Q: The target is an Lrp/AsnC family transcriptional regulator from Myxococcia: MTGAYVLINCSAGKTAEVVRALRRQGLREVRAVAGIYDIVAYVEARTPSQIGDLVVRKIQSLDGIERTMTMVSVRL

The starting nanobody, numbered sequentially along its chain: QVQLVESGGGLVQAGGSLRLSCAASGFDVRYLNMGWYRQAPGKEREFVAAIADLSGSTYYADSVKGRFTISRDNAKNTVYLQMNSLKPEDTAVYYCAVAFVYDTDPRGEYDYWGQGTQVTVSS

A model of the two together, with the target as the first chain:
Amino acid sequence: MTGAYVLINCSAGKTAEVVRALRRQGLREVRAVAGIYDIVAYVEARTPSQIGDLVVRKIQSLDGIERTMTMVSVRL
Amino acid sequence: QVQLVESGGGLVQAGGSLRLSCAASGFDVRYLNMGWYRQAPGKEREFVAAIADLSGSTYYADSVKGRFTISRDNAKNTVYLQMNSLKPEDTAVYYCAVAFVYDTDPRGEYDYWGQGTQVTVSS
Repeated sequence: MTGAYVLINCSAGKTAEVVRALRRQGLREVRAVAGIYDIVAYVEARTPSQIGDLVVRKIQSLDGIERTMTMVSVRL
Repeated sequence: QVQLVESGGGLVQAGGSLRLSCAASGFDVRYLNMGWYRQAPGKEREFVAAIADLSGSTYYADSVKGRFTISRDNAKNTVYLQMNSLKPEDTAVYYCAVAFVYDTDPRGEYDYWGQGTQVTVSS
């Protein structure tokens, strides 16, 4: 199992709408934040490659997202 | 606020039919793998059927293929299990499940469960 933080920038005025859409998809850890990004989400998938599939299929497809950055969790 | 509420269980004669419903809240059913599992007394919980997230492809245990059909109604946010040609061996508590851990294989592990509905098939 692989976890990742997905940092999301939204179009002007779209942050709340994107948060709601992410939650409807079943993402349990979604926060609007103040900083260079607008949203931080935490996601889990069976494999690292499935994190990429999740981001493309379910996150980047949402209206109001301008860019994302994915930080895959590593075990130390 | 995530809930899975199963209904539609009951007592039925062998050869009969039942339709189970799983009403979901807190997420849209089309976005996550969902499935049905069952547990008979003294046995481990076993896979019955799954419906894949966006694609809606369906998967079944060998023991129920041709008799059971999983489906979903996105407008009602509900997943169904149509059970035909029921046998006494199908007697179990049936659980609806959803996978919040993303997996492209819907026959994988599930991590959130409803409370279950009893199905009893008499001879």

A: All structures and outcomes here are computed, not measured in experiments.

Q: The binder's D28, in CDR1, lies against target R24, their backbones hydrogen-bonded. Does D to E at position 28 improve or worsen predicted binding?

A: Neither; it looks neutral. E28 keeps those contacts and adds a salt bridge to R24, which apparently earns little. D28 stays.

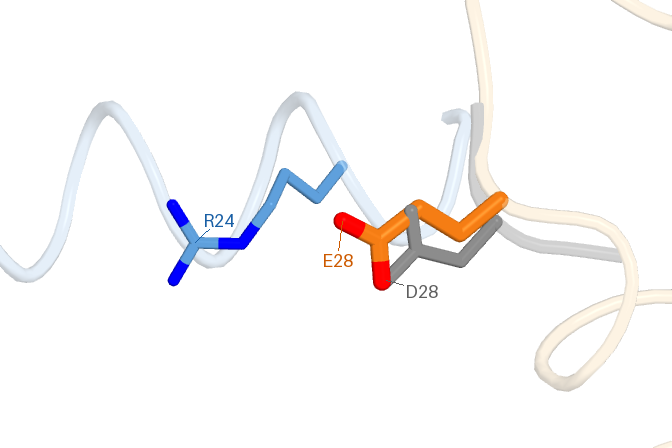
D to E at position 28 beside target R24, with the old side chain gray, the new one orange and the target blue. Dashes in these pictures mark polar contacts in a single prediction; the text counts only contacts that most of the models share.

Q: In CDR3, F100 rests on target G26 and R28. With F to W at position 100, does the mutant bind more tightly than the working design?

A: No, less tightly, by prediction. Tryptophan touches the same residues, so contacts alone don't explain it; the larger ring may fit less well. F100 stays.

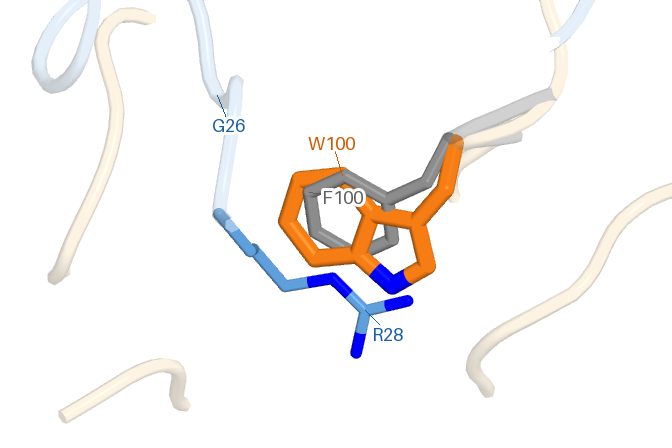
F to W at position 100, with target G26 and R28.

Q: The binder's L54, in CDR2, touches target R57, while D103 salt-bridges target R46 and hydrogen-bonds to Q50. If we make L to Y at position 54 and D to N at position 103, do we lose affinity?

A: No, we are predicted to gain it, and this becomes the working design. Y54 keeps R57 and hydrogen-bonds to target Q25, and binder L32 now meets target G26. N103 retains only packing against R46. The new contacts may outweigh the lost ones, but neither substitution can be credited alone.

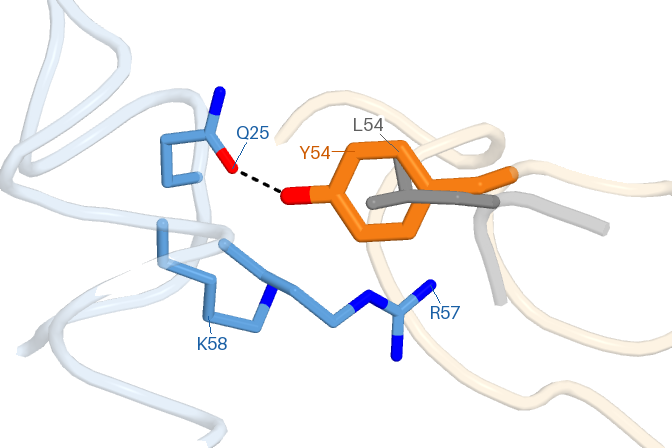
L to Y at position 54, with target Q25, R57 and K58.

Q: Consider F to L at position 100, replacing the ring that covers target G26 and R28. Is this mutant predicted to be the better binder?

A: No, far worse, so F100 stays. Leucine reaches R28 but loses G26. Since tryptophan also falls short, the site probably suits a flat ring of phenylalanine's size.

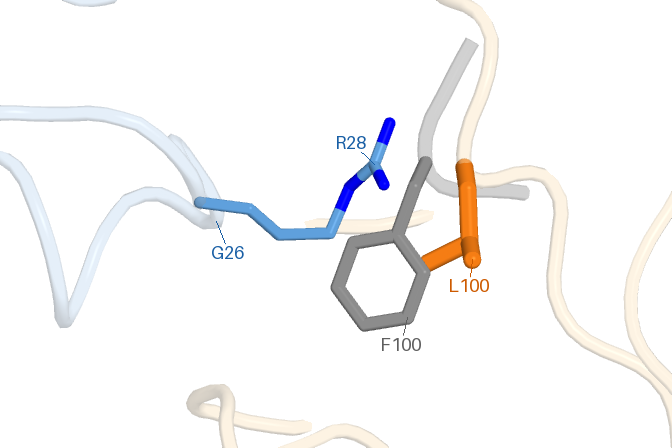
F to L at position 100, with target G26 and R28.

Q: Binder R30 has no steady contact, and L32 touches target G26. Y102 pairs its backbone with target E44 and R46, nestles against A45, Q50, D53, L54 and K58, and hydrogen-bonds to D53 and R57. I need to at least match the working design. Do R to K at position 30, L to F at position 32 and Y to F at position 102 together clear that bar?

A: No, the mutant is predicted to fall far short and is dropped. It has no reliable docked position. Losing the tyrosine hydroxyl could matter, but the other substitutions might too.

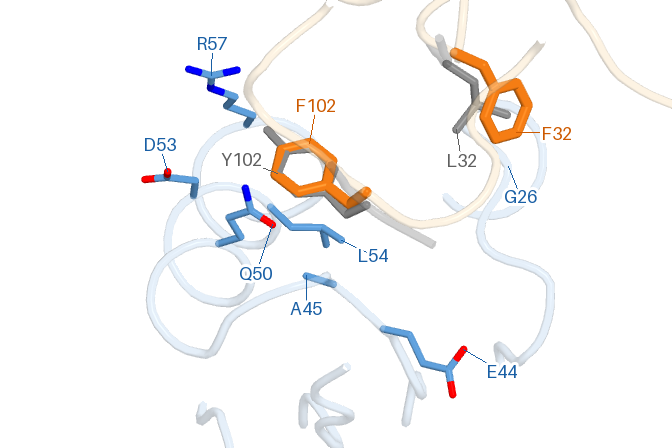
Y to F at position 102 and L to F at position 32, with target residues including G26, D53 and R57.

Q: The binder's G26 grazes target R23. Y31 lies on target Q25 and makes a backbone hydrogen bond with K58. Do G to K at position 26 and Y to D at position 31 improve or worsen binding?

A: They greatly worsen predicted binding, leaving the pose uncertain, and neither is kept. Removing the ring or placing lysine near the target's arginines could be responsible.

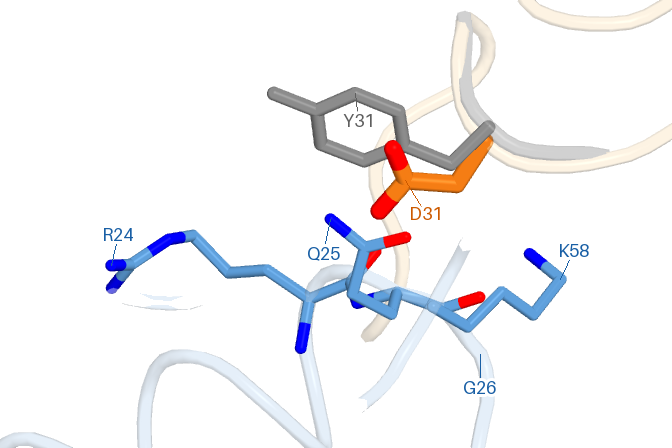
Y to D at position 31, overlaid on the earlier pose, with target R24, Q25, G26 and K58.

Q: Binder F27 brushes target R23, R24 and G26; Y31 sits by Q25, and Y102 by D53 and R57. With F to A at position 27, Y to F at position 31 and Y to N at position 102, is binding tighter?

A: No, it is predicted to be much weaker, with no dependable pose, so we keep the working design. Two aromatic rings vanish together, and the blame cannot be divided.

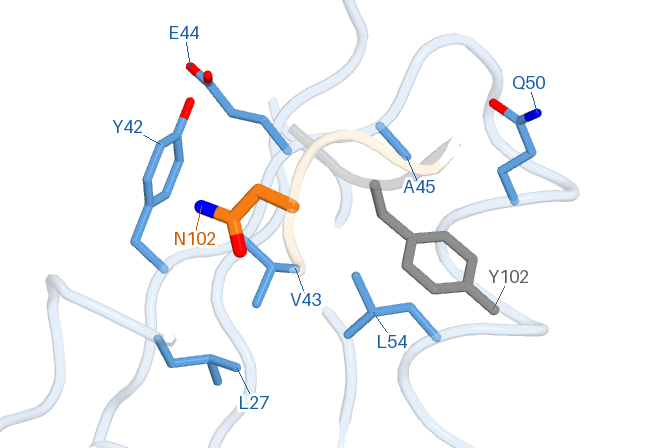
Y to N at position 102, with target residues including E44, A45, Q50 and L54.

Q: Binder L32 and F100 both touch target G26, and Y102 spans E44 to R57. If we make L to Y at position 32, F to I at position 100 and Y to V at position 102, do we lose affinity?

A: Yes, predicted affinity falls sharply, and the mutant is discarded. No convincing complex emerges, perhaps because branched side chains cannot replace the CDR3 rings.

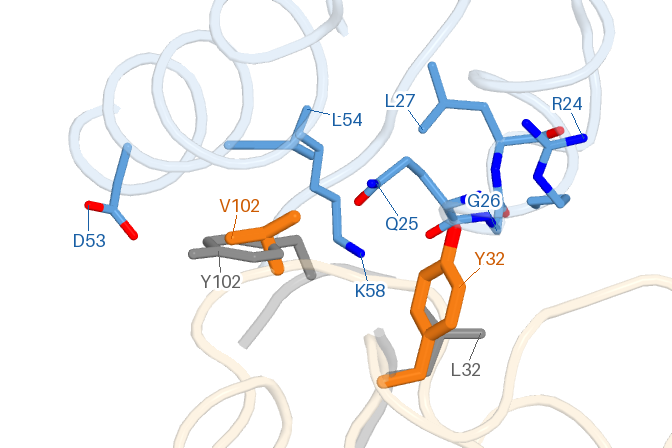
Y to V at position 102 and L to Y at position 32, overlaid on the earlier pose, with target residues including G26, L54 and K58.

Q: Binder Y31 contacts target Q25 and K58, Y54 contacts Q25 and R57, and T104 hydrogen-bonds to Q50. Do Y to W at position 31, Y to L at position 54 and T to V at position 104 give a better predicted binder?

A: Yes, and all three carry forward. W31 keeps the backbone bond and spreads across target Q25, K58 and L62. The restored leucine only skims R57 and K58, while V104 holds Q50 through packing and a backbone hydrogen bond. Binder D28 gains a salt bridge to R24, and L32 loosens from G26. Tryptophan's broader surface plausibly helps, though it is not isolated.

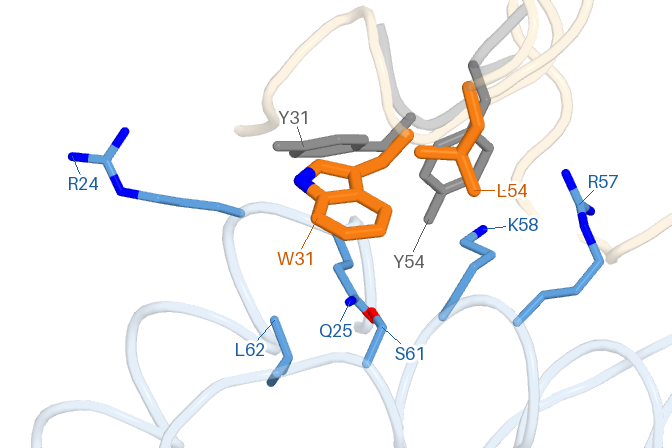
Y to W at position 31 and Y to L at position 54, with target residues including Q25, R57, K58 and L62.

Q: Binder R30 still has no steady partner. Does R to F at position 30 at least match the working design?

A: Yes, and it is predicted to surpass it, so F30 is adopted. It makes no steady contact either, though binder L54 now settles against target K58. The effect may be indirect, through loop shape or less positive charge near a basic surface.

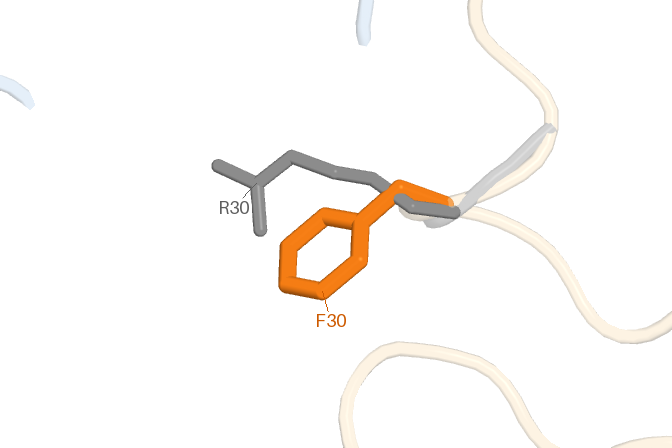
R to F at position 30, with no target residue close enough to draw.

Q: Binder F27 only brushes target R23, R24 and G26. Does F to E at position 27 improve or worsen binding?

A: It worsens the prediction greatly, with no trustworthy pose, so F27 stays. Such light contacts don't explain that; the ring may support CDR1's shape.

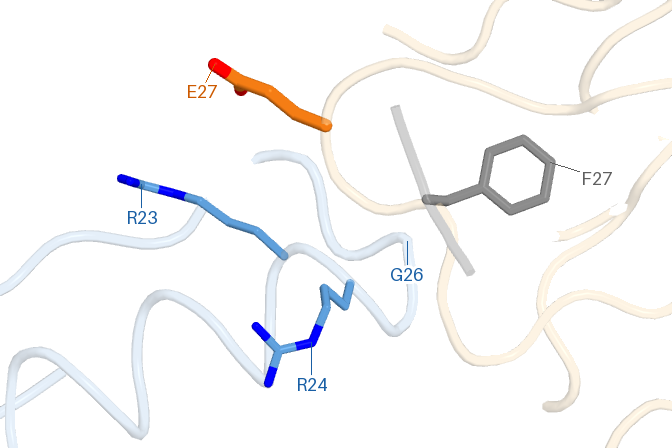
F to E at position 27, overlaid on the earlier pose, with target R23, R24 and G26.

Q: Binder L32 skims target Q25, G26 and K58, and N103 leans on R46. With L to R at position 32 and N to T at position 103, does the mutant bind more tightly?

A: No, far less tightly in the model, and it is set aside. T103 still touches R46. R32 hydrogen-bonds to Q25's backbone but brings positive charge close to K58, so repulsion is a plausible cause.

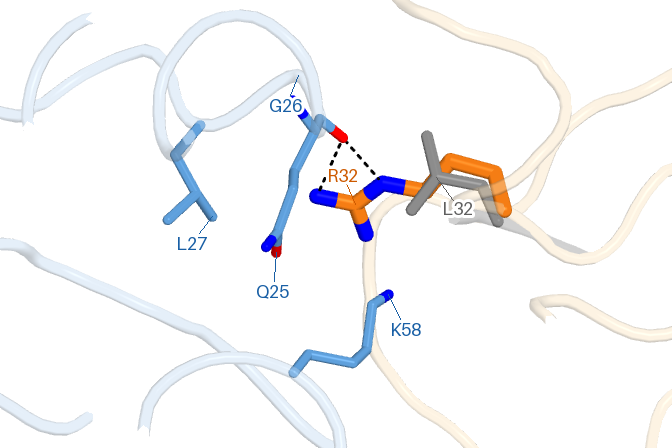
L to R at position 32, with target Q25, G26, L27 and K58.

Q: Binder G26 grazes target R23, V101 contacts M1, E44, A45 and R46, and Y102 bonds to D53 and R57. If we make G to K at position 26, V to I at position 101 and Y to R at position 102, do we lose affinity?

A: Yes, expected affinity plunges, the pose is unresolved, and none is kept. Added positive charge and the missing tyrosine are both suspects.

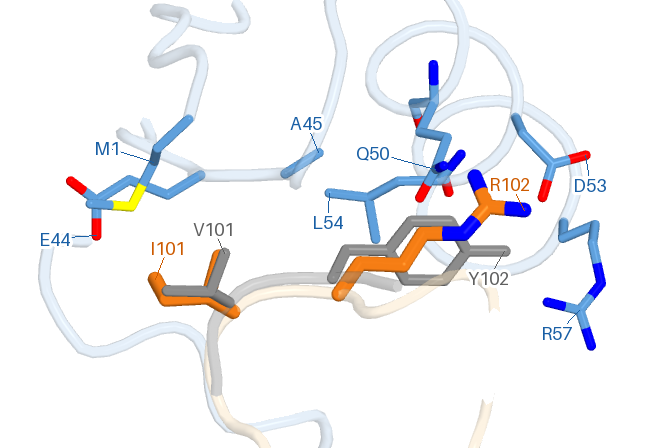
Y to R at position 102 and V to I at position 101, overlaid on the earlier pose, with target residues including M1, E44, D53 and R57.

Q: Take Y to S at position 102 alone, replacing the ring against target A45, Q50 and L54. Is that predicted to be better?

A: No, far worse, with no credible docking, so Y102 stays. Serine has a hydroxyl but lacks the reach and packing surface. This suggests tyrosine anchors the interface, consistent with every other mutant at that position.

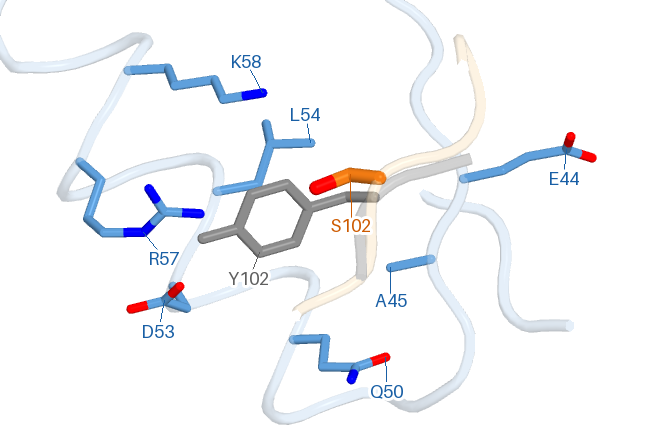
Y to S at position 102, with target residues including A45, Q50, D53, L54 and R57.

Q: Binder L54 touches target K58, and F100 covers G26 and R28. Do L to A at position 54 and F to Y at position 100 at least match the working design?

A: No, they are predicted to fall far short and are dropped. A54 loses K58 and barely reaches R57, while Y100 keeps the same partners. Lost packing or a poorly accommodated hydroxyl could explain it.

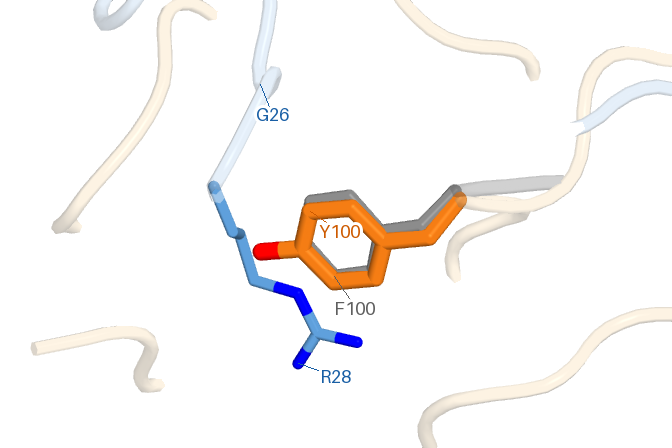
F to Y at position 100, with target G26 and R28.

Q: Binder E109 lies against target R46 and salt-bridges it. Does E to F at position 109 improve or worsen binding?

A: It greatly worsens predicted binding, with no settled pose, so E109 stays. With position 103 already neutral, R46 probably depends on this charge partner.

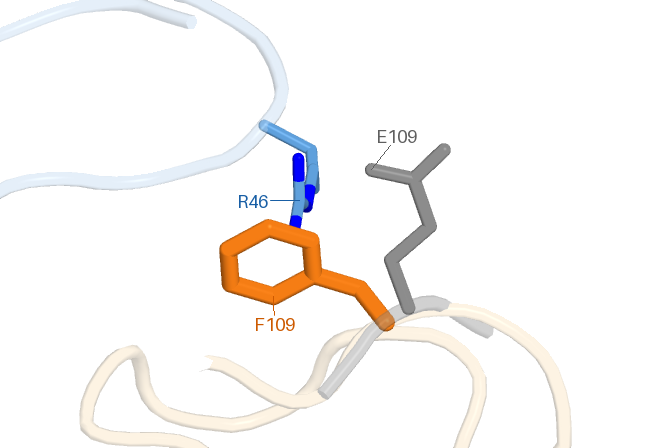
E to F at position 109, overlaid on the earlier pose, with target R46.

Q: Which design is best overall?

A: The one with F30, W31, N103 and V104, confidently docked and predicted to bind far better than the start: QVQLVESGGGLVQAGGSLRLSCAASGFDVFWLNMGWYRQAPGKEREFVAAIADLSGSTYYADSVKGRFTISRDNAKNTVYLQMNSLKPEDTAVYYCAVAFVYNVDPRGEYDYWGQGTQVTVSS

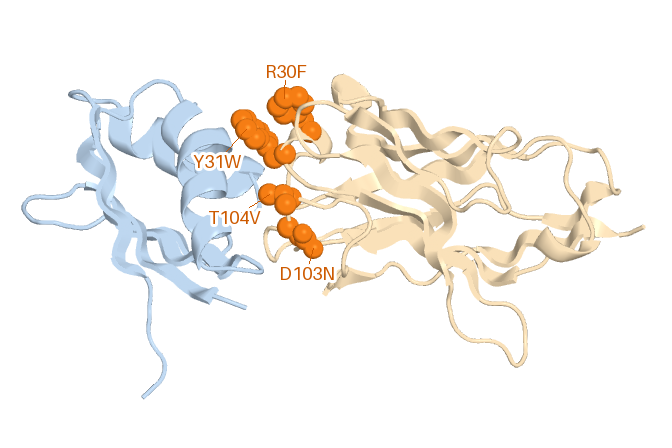
The final complex, target pale blue and binder pale orange, with side chains that differ from the start as orange spheres.

Q: What does this target want from a binder?

A: The predictions favor a CDR3 with tyrosine at 102, packed between the target's strand and helix and bonded to its D53 and R57. Around it, they favor phenylalanine at 100 over G26 and R28, and glutamate at 109 facing R46. Binder V101, N103 and V104 add packing, and binder D53 pairs with target R57.

In CDR1, either acid at 28 suits target R24, and phenylalanine is preferred at 27 and 30 despite little direct contact. Tryptophan at 31 and leucine at 54 fit against target K58, though neither is tested alone. The predictions argue against replacing Y102, resizing F100, charging position 27 or removing E109's acid and, more tentatively, against adding positive charge near the target's arginines and K58.